Design review of a minibinder against a Wallemia SET domain-containing protein

The target was a SET domain-containing protein from Wallemia, possibly a single domain of it: MTIEISATHPQPTHPGLIRVVKCPGEYMSYAVADRDIEKNQVLSYLDKATLAKNAYTSVQVSPTEHIELNSDLVYINHSCEPNVAFVVGIGGGVHDYYLKSLKNISKGEALEFFYPSTEYSMSQPFKCLCNTKSCLGEIKGAESIDKDTLNQFPLNDHIKLLKSL

The starting design was a 64-residue minibinder: NEEWAREKIEELYEEFLEKLPRDFEFAMANEDKFGKSPEEIGQVIFEFLFELYLKEVEKVLAQQ

Predicted structure:
Amino acid sequence: MTIEISATHPQPTHPGLIRVVKCPGEYMSYAVADRDIEKNQVLSYLDKATLAKNAYTSVQVSPTEHIELNSDLVYINHSCEPNVAFVVGIGGGVHDYYLKSLKNISKGEALEFFYPSTEYSMSQPFKCLCNTKSCLGEIKGAESIDKDTLNQFPLNDHIKLLKSL
Amino acid sequence: NEEWAREKIEELYEEFLEKLPRDFEFAMANEDKFGKSPEEIGQVIFEFLFELYLKEVEKVLAQQ
């Protein structure tokens, strides 16, 4: 999805919160919780994030802007039943953006967010392998998902705006 | 203090203004996708960005 080049940042960036499980192969590495996490908590601000051009490794934060996360948060993969969410496009800039928990999460559990909650039209669509009851199959961004289905997920304001046009 | 807040608000306003050309480009390029004129798309996005700016101004004023 949005990761898969070897990390270019010093690691670990979130000790005690996130542990990266490195796996050979493109897009195979993933993040797990490094402690038990209560639901509805701010887990981390995106304090290493920088503005980026529209790129496959970036996170969309407004109708037209993307950021690079520059941290182990890049290993948080997609799920159609997410347990975390990025909250972006708020406040005075990237330093106000954060990751939050949506559920209680056990240590060792994979951390996953719903990519269409930030990505309107993805340059690299993929087939979701989450195997959940809510699975949408192919993930192309929020543009391709009907509004009623999409509204069942936590969405950022730029997604809500673009879907309302 | 008041000088700090004024300087921060000016900085926020400049950042808001810097986004507008990119949003005009998006509006002009996406008329067919949304079935709306560039002016309509641009107006919606402008209002969204301006509201974010105003919320940040309120936050700065609350901090002094």

All structures, and every judgment that a mutation strengthened, weakened or preserved binding, were computed rather than measured.

The first variant carried F26L, in the binder's first helix, where Phe26 rested against the target's Thr64 and Leu162. When introduced into this binder, F26L had no appreciable effect on predicted binding, and the starting design remained the incumbent. The variant could not be placed reliably on the target, so it is only an inference that leucine supplied enough nonpolar surface to stand in for the ring.

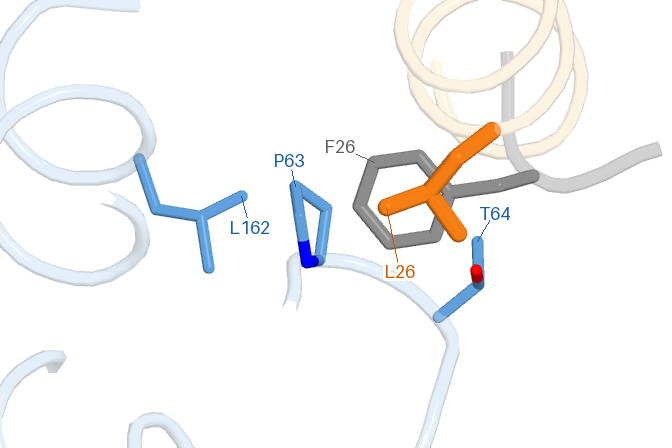
F26L beside target Pro63, Thr64 and Leu162, with the old side chain in gray, the new one in orange and target residues in blue. In every panel, a dashed line is a polar contact in that particular model; only those that persist from model to model count as bonds in the text.

K36R changed a lysine in the binder's loop that lay against target Leu165. I'd call K36R neutral for predicted binding, and it was not kept. The arginine's contacts were uncertain, though one long, positively charged side chain could plausibly do the work of another.

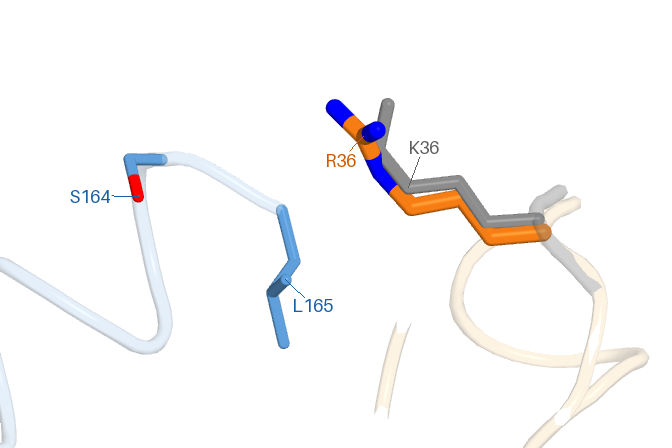
K36R with target Ser164 and Leu165.

R22L replaced a first-helix arginine that touched target Thr64 and formed a salt bridge with target Glu65. The binder's modelled grip stayed about as it was, and the incumbent stood. Leu22 only grazed Glu65, and the salt bridge from binder Lys33 to target Glu143 also disappeared, suggesting that neither charge pair was essential at this stage.

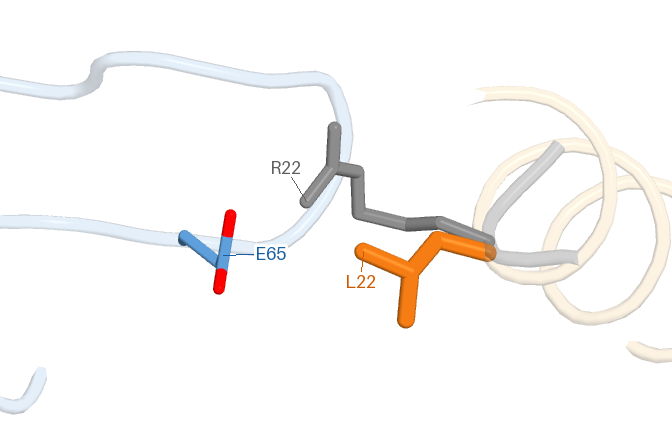
R22L near target Glu65, with the old binder superimposed on the new pose.

F26H put histidine in place of the phenyl ring that met target Thr64 and Leu162. Adding it was expected to make binding weaker, and it was dropped. No dependable binding geometry emerged. Since leucine had been tolerated, histidine's polarity was a likelier cause than its smaller size.

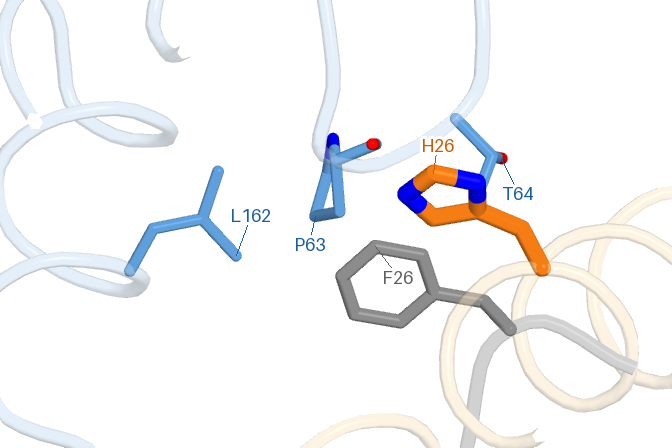
F26H with target Pro63, Thr64 and Leu162, the variant overlaid on the earlier design's pose.

K19R+K36F changed the binder's first-helix Lys19, which only brushed target Glu65, and its loop residue Lys36, which contacted target Leu165. Introduced together, they impaired predicted binding and were discarded. The new contacts could not be established. A rigid ring might have suited the loop less well than lysine or arginine, but neither mutation was tested alone.

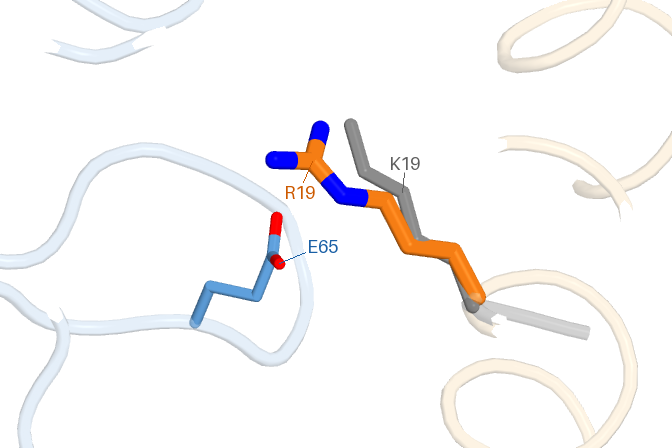
K19R near target Glu65, the variant overlaid on the earlier design's pose.

F34K+V44M altered two nonpolar binder residues: Phe34 in the first helix met target Tyr120 and Leu165, and Val44 in the second met target Leu161 and Leu165. I'd call the pair a loser for predicted binding, and it went no further. Its placement was uncertain. Putting a charge into this hydrophobic cluster was a plausible cost, although the longer methionine could also have fitted poorly.

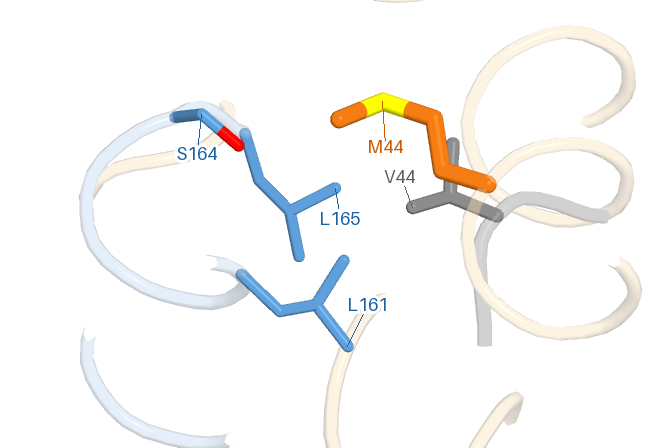
V44M among target Leu161, Ser164 and Leu165.

L52E altered the binder's second helix, where Leu52 made only glancing contact with target Gly89. The computed grip loosened, so leucine stayed. With no trustworthy pose and so little contact to begin with, the structure did not explain the loss. Glutamate may have been costly to shield from water near the interface.

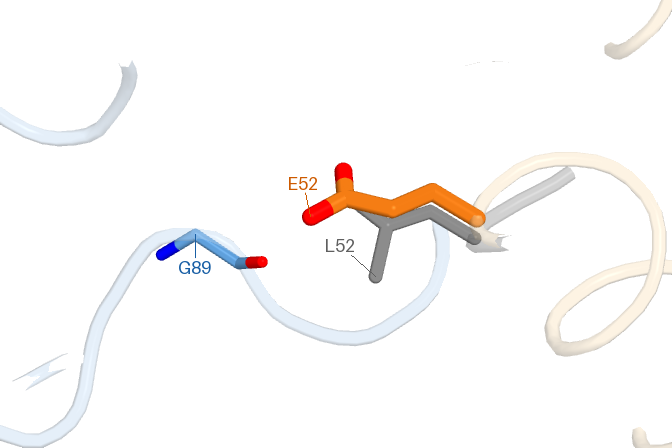
L52E near target Gly89, the variant overlaid on the earlier design's pose.

R22Q+K33N put neutral amides at two first-helix positions. Binder Arg22 had touched target Thr64 and paired with Glu65, while binder Lys33 had paired with target Glu143. Adding both mutations was predicted to weaken binding, and neither was retained. The resulting contacts were unclear. Lost charge pairing was at best a partial explanation, because R22L had shed the same two salt bridges without an evident penalty.

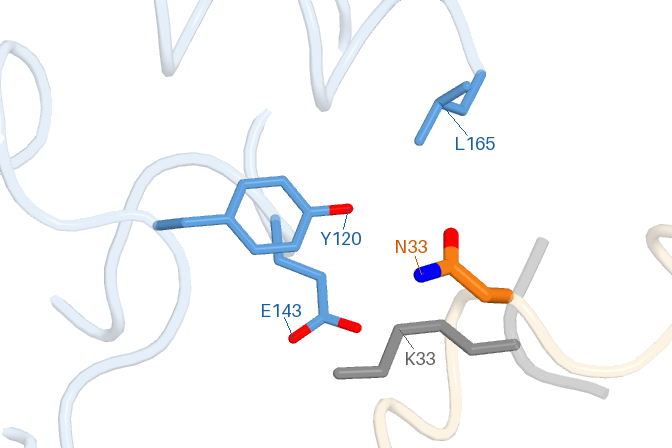
K33N with target Tyr120, Glu143 and Leu165, the variant overlaid on the earlier design's pose.

F26Y added a hydroxyl to the binder ring lying against target Thr64 and Leu162. When introduced, it improved predicted binding, and this variant became the incumbent. Tyr26 kept both contacts and also reached target Pro63. Tyrosine probably succeeded where histidine had not because it preserved the full six-carbon ring for packing and confined its polarity to the tip.

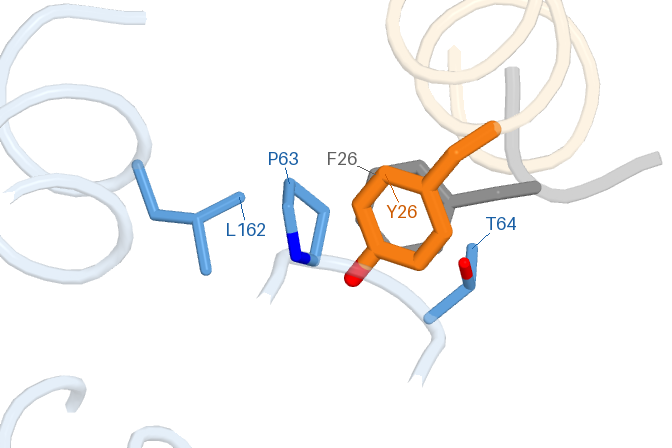
F26Y with target Pro63, Thr64 and Leu162.

Q43R+V44I changed neighbors in the new incumbent's second helix. Gln43 had no consistent contact with the target, while Val44 now sat against target Ser164 and Leu165. I'd call the pair a winner for predicted binding, and both were carried forward with F26Y. Ile44 touched the same two residues, and Arg43 found no lasting partner. Isoleucine's extra carbon may have filled the space better, or arginine may have helped through charge or helix stability, but their contributions could not be separated.

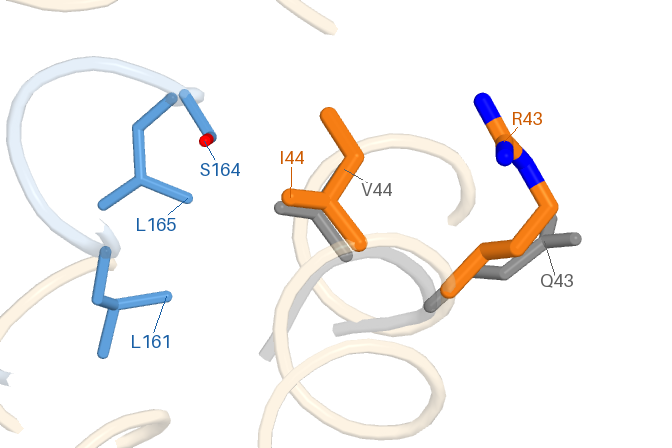
Q43R+V44I with target Leu161, Ser164 and Leu165.

R22K+A27Y altered the binder's first helix, where Arg22 formed a salt bridge with target Glu65 and Ala27 just reached target Leu165. The modelled grip loosened greatly, and the pair was rejected. No reliable bound arrangement was found. Because position 22 had earlier tolerated leucine, I suspected crowding by a large tyrosine in an alanine's space, though that mutation was not isolated.

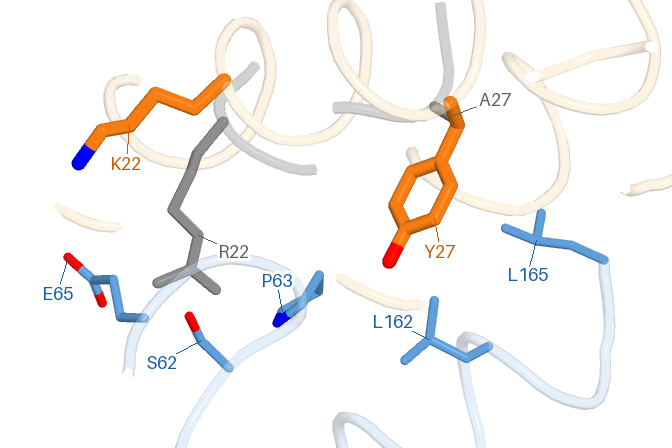
R22K+A27Y with target Ser62, Pro63, Glu65, Leu162 and Leu165.

F48Y modified a second-helix ring that lay along the target helix at Asp157, Lys160 and Leu161. Adding it was expected to make binding weaker, so Phe48 stayed. Tyr48 retained Asp157 and Leu161 but exchanged Lys160 for target Pro63 and His158. Elsewhere, binder Arg22 settled against target Glu65, and binder Lys33 and Lys55 formed salt bridges with target Glu143 and Asp157, respectively. Meanwhile, binder Asp23, Ile44 and Ile45 lost their respective contacts with target Leu161, Ser164 and Leu165. The hydroxyl seemed to shift the interface, giving up packing that the new charge pairs did not repay.

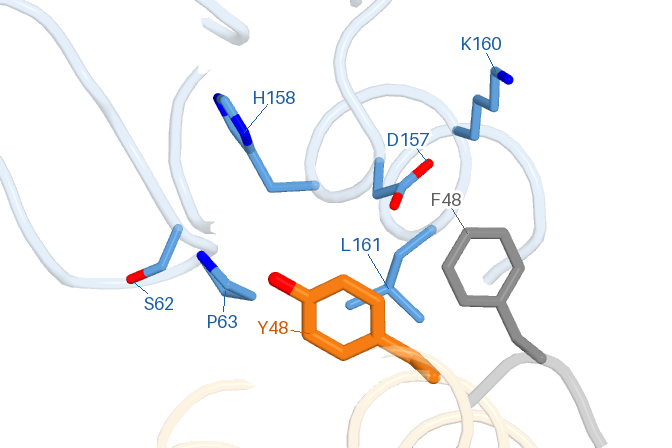
F48Y with target Ser62, Pro63, Asp157, His158, Lys160 and Leu161.

F48W put a larger ring system where binder Phe48 met target Asp157, Lys160 and Leu161. In this binder it severely impaired predicted binding and was set aside. Tryptophan could not be positioned with confidence. Taken with the tyrosine result, this suggested little room for anything bigger than phenylalanine.

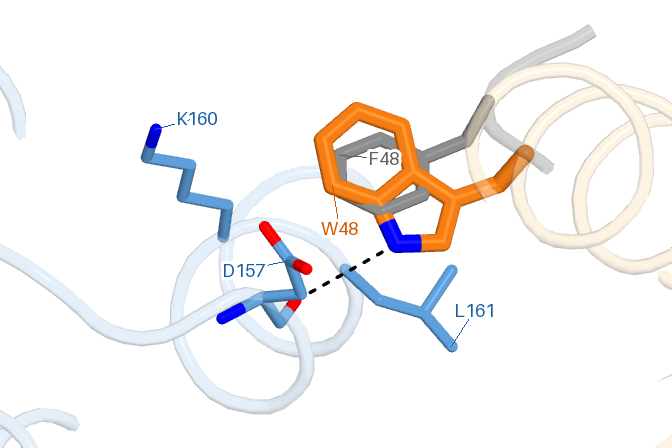
F48W with target Asp157, Lys160 and Leu161.

D23N removed the charge from a first-helix aspartate that, in the incumbent, nestled against target Pro63 and Leu161. I'd call D23N a heavy loser for predicted binding, and Asp23 was retained. Asn23 only skimmed those two residues. As the side chains are almost the same size, the charge or hydrogen-bonding pattern probably mattered, although no salt bridge to the target accounted for so large an effect.

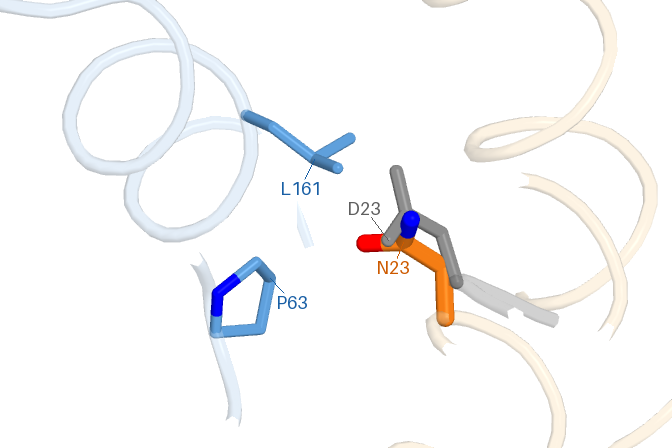
D23N with target Pro63 and Leu161.

L52Y altered the binder's second-helix leucine, which by then leaned on target Asp157. The predicted grip loosened, and the incumbent was unchanged. Tyr52 made a hydrogen bond to the backbone of target Gly91 in place of the Asp157 contact, while binder Asp23 lost its packing against target Leu161. The new bond apparently did not make up for the lost packing.

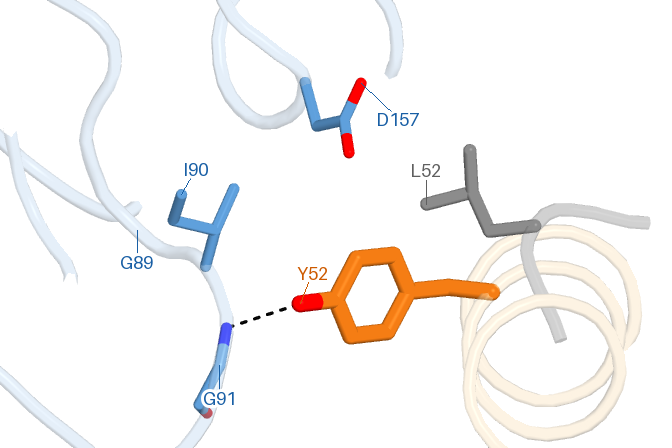
L52Y with target Gly89, Ile90, Gly91 and Asp157.

E15T shortened and neutralized a first-helix glutamate that lay against target Gly91. Adding it was predicted to make binding tighter, and the variant became the incumbent. Thr15 itself only brushed target Gly91 and Gly92, but binder Lys8 gained a salt bridge with target Asp96, and binder Glu11 met target Gly92 and hydrogen-bonded to His95. Binder Ile44 lost its contact with target Ser164. A smaller, uncharged residue may have let this end of the helix settle closer to the glycine-rich loop and the acidic Asp96.

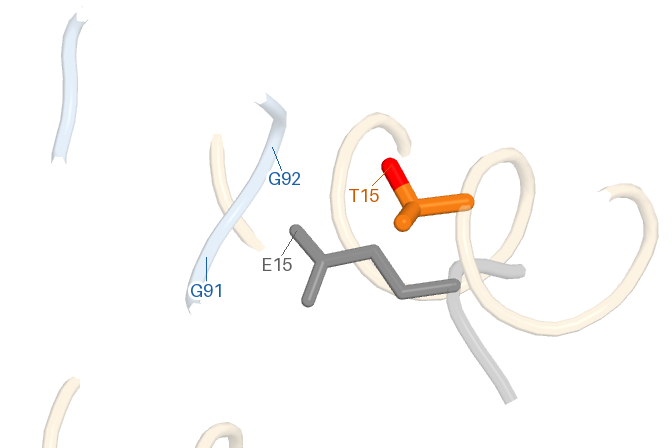
E15T with target Gly91 and Gly92.

F48I substituted a branched aliphatic side chain for the binder ring that contacted target Asp157, Lys160 and Leu161. When introduced, it impaired predicted binding and was not adopted. Ile48 reached only Leu161, and binder Glu56 came close to the like-charged target Asp157. Isoleucine probably covered too little of the target helix, with repulsion perhaps adding to the cost.

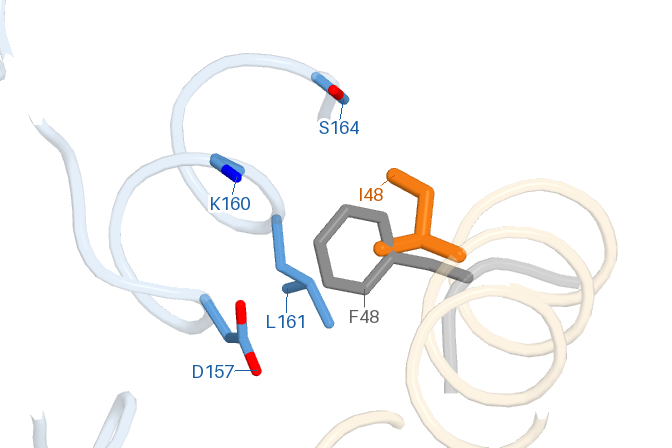
F48I with target Asp157, Lys160, Leu161 and Ser164.

The best design overall carried E15T+F26Y+Q43R+V44I. It was predicted to bind far better than the starting design, and its interface was modelled with confidence.

Its sequence was: NEEWAREKIEELYETFLEKLPRDFEYAMANEDKFGKSPEEIGRIIFEFLFELYLKEVEKVLAQQ

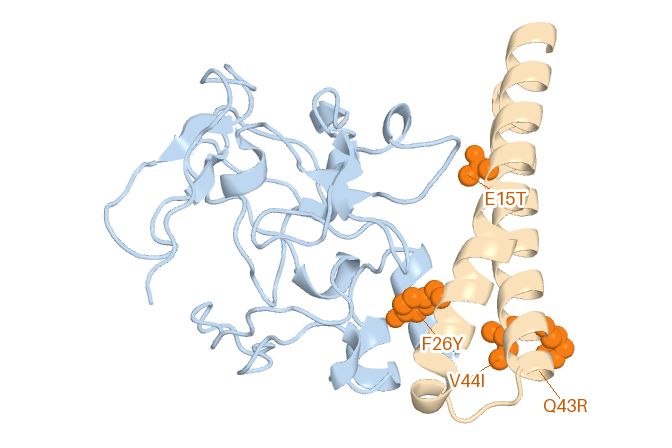
The whole final complex, with the target in pale blue, the binder in pale orange and side chains that differ from the start as orange spheres.

The predictions favored a binder that fitted closely against the target's Pro63 and Thr64 and the stretch from Asp157 to Leu165. At binder position 26, tyrosine did best, leucine roughly matched phenylalanine, and histidine did worse. Position 48 preferred phenylalanine to tyrosine, isoleucine and especially tryptophan, so the same added hydroxyl helped one ring and hurt the other. Position 23 strongly preferred aspartate to asparagine, and position 52 preferred leucine to glutamate or tyrosine. Binder Phe34, Lys36, Ile44 and Ile45 gathered around target Leu165, with Lys36 also hydrogen-bonding to its backbone. That argued for mostly nonpolar packing there, although Ile44 was favored only as tested, together with Arg43.

Beside the target's glycine-rich loop, the predictions favored small, neutral threonine over glutamate at binder position 15. Nearby, binder Leu12 rested on target Gly91, binder Lys8 and Glu11 engaged target Asp96 and His95, and binder Lys19 and Glu56 hydrogen-bonded to the loop's backbone. The salt bridge from binder Arg22 to target Glu65 persisted but had seemed dispensable early on. Paired mutations gave weaker grounds for avoiding bulk at binder position 27, charge at 34 and an aromatic ring at 36. The predictions more directly disfavored resizing Phe48, neutralizing Asp23, and trading established packing for extra salt bridges or a hydrogen bond.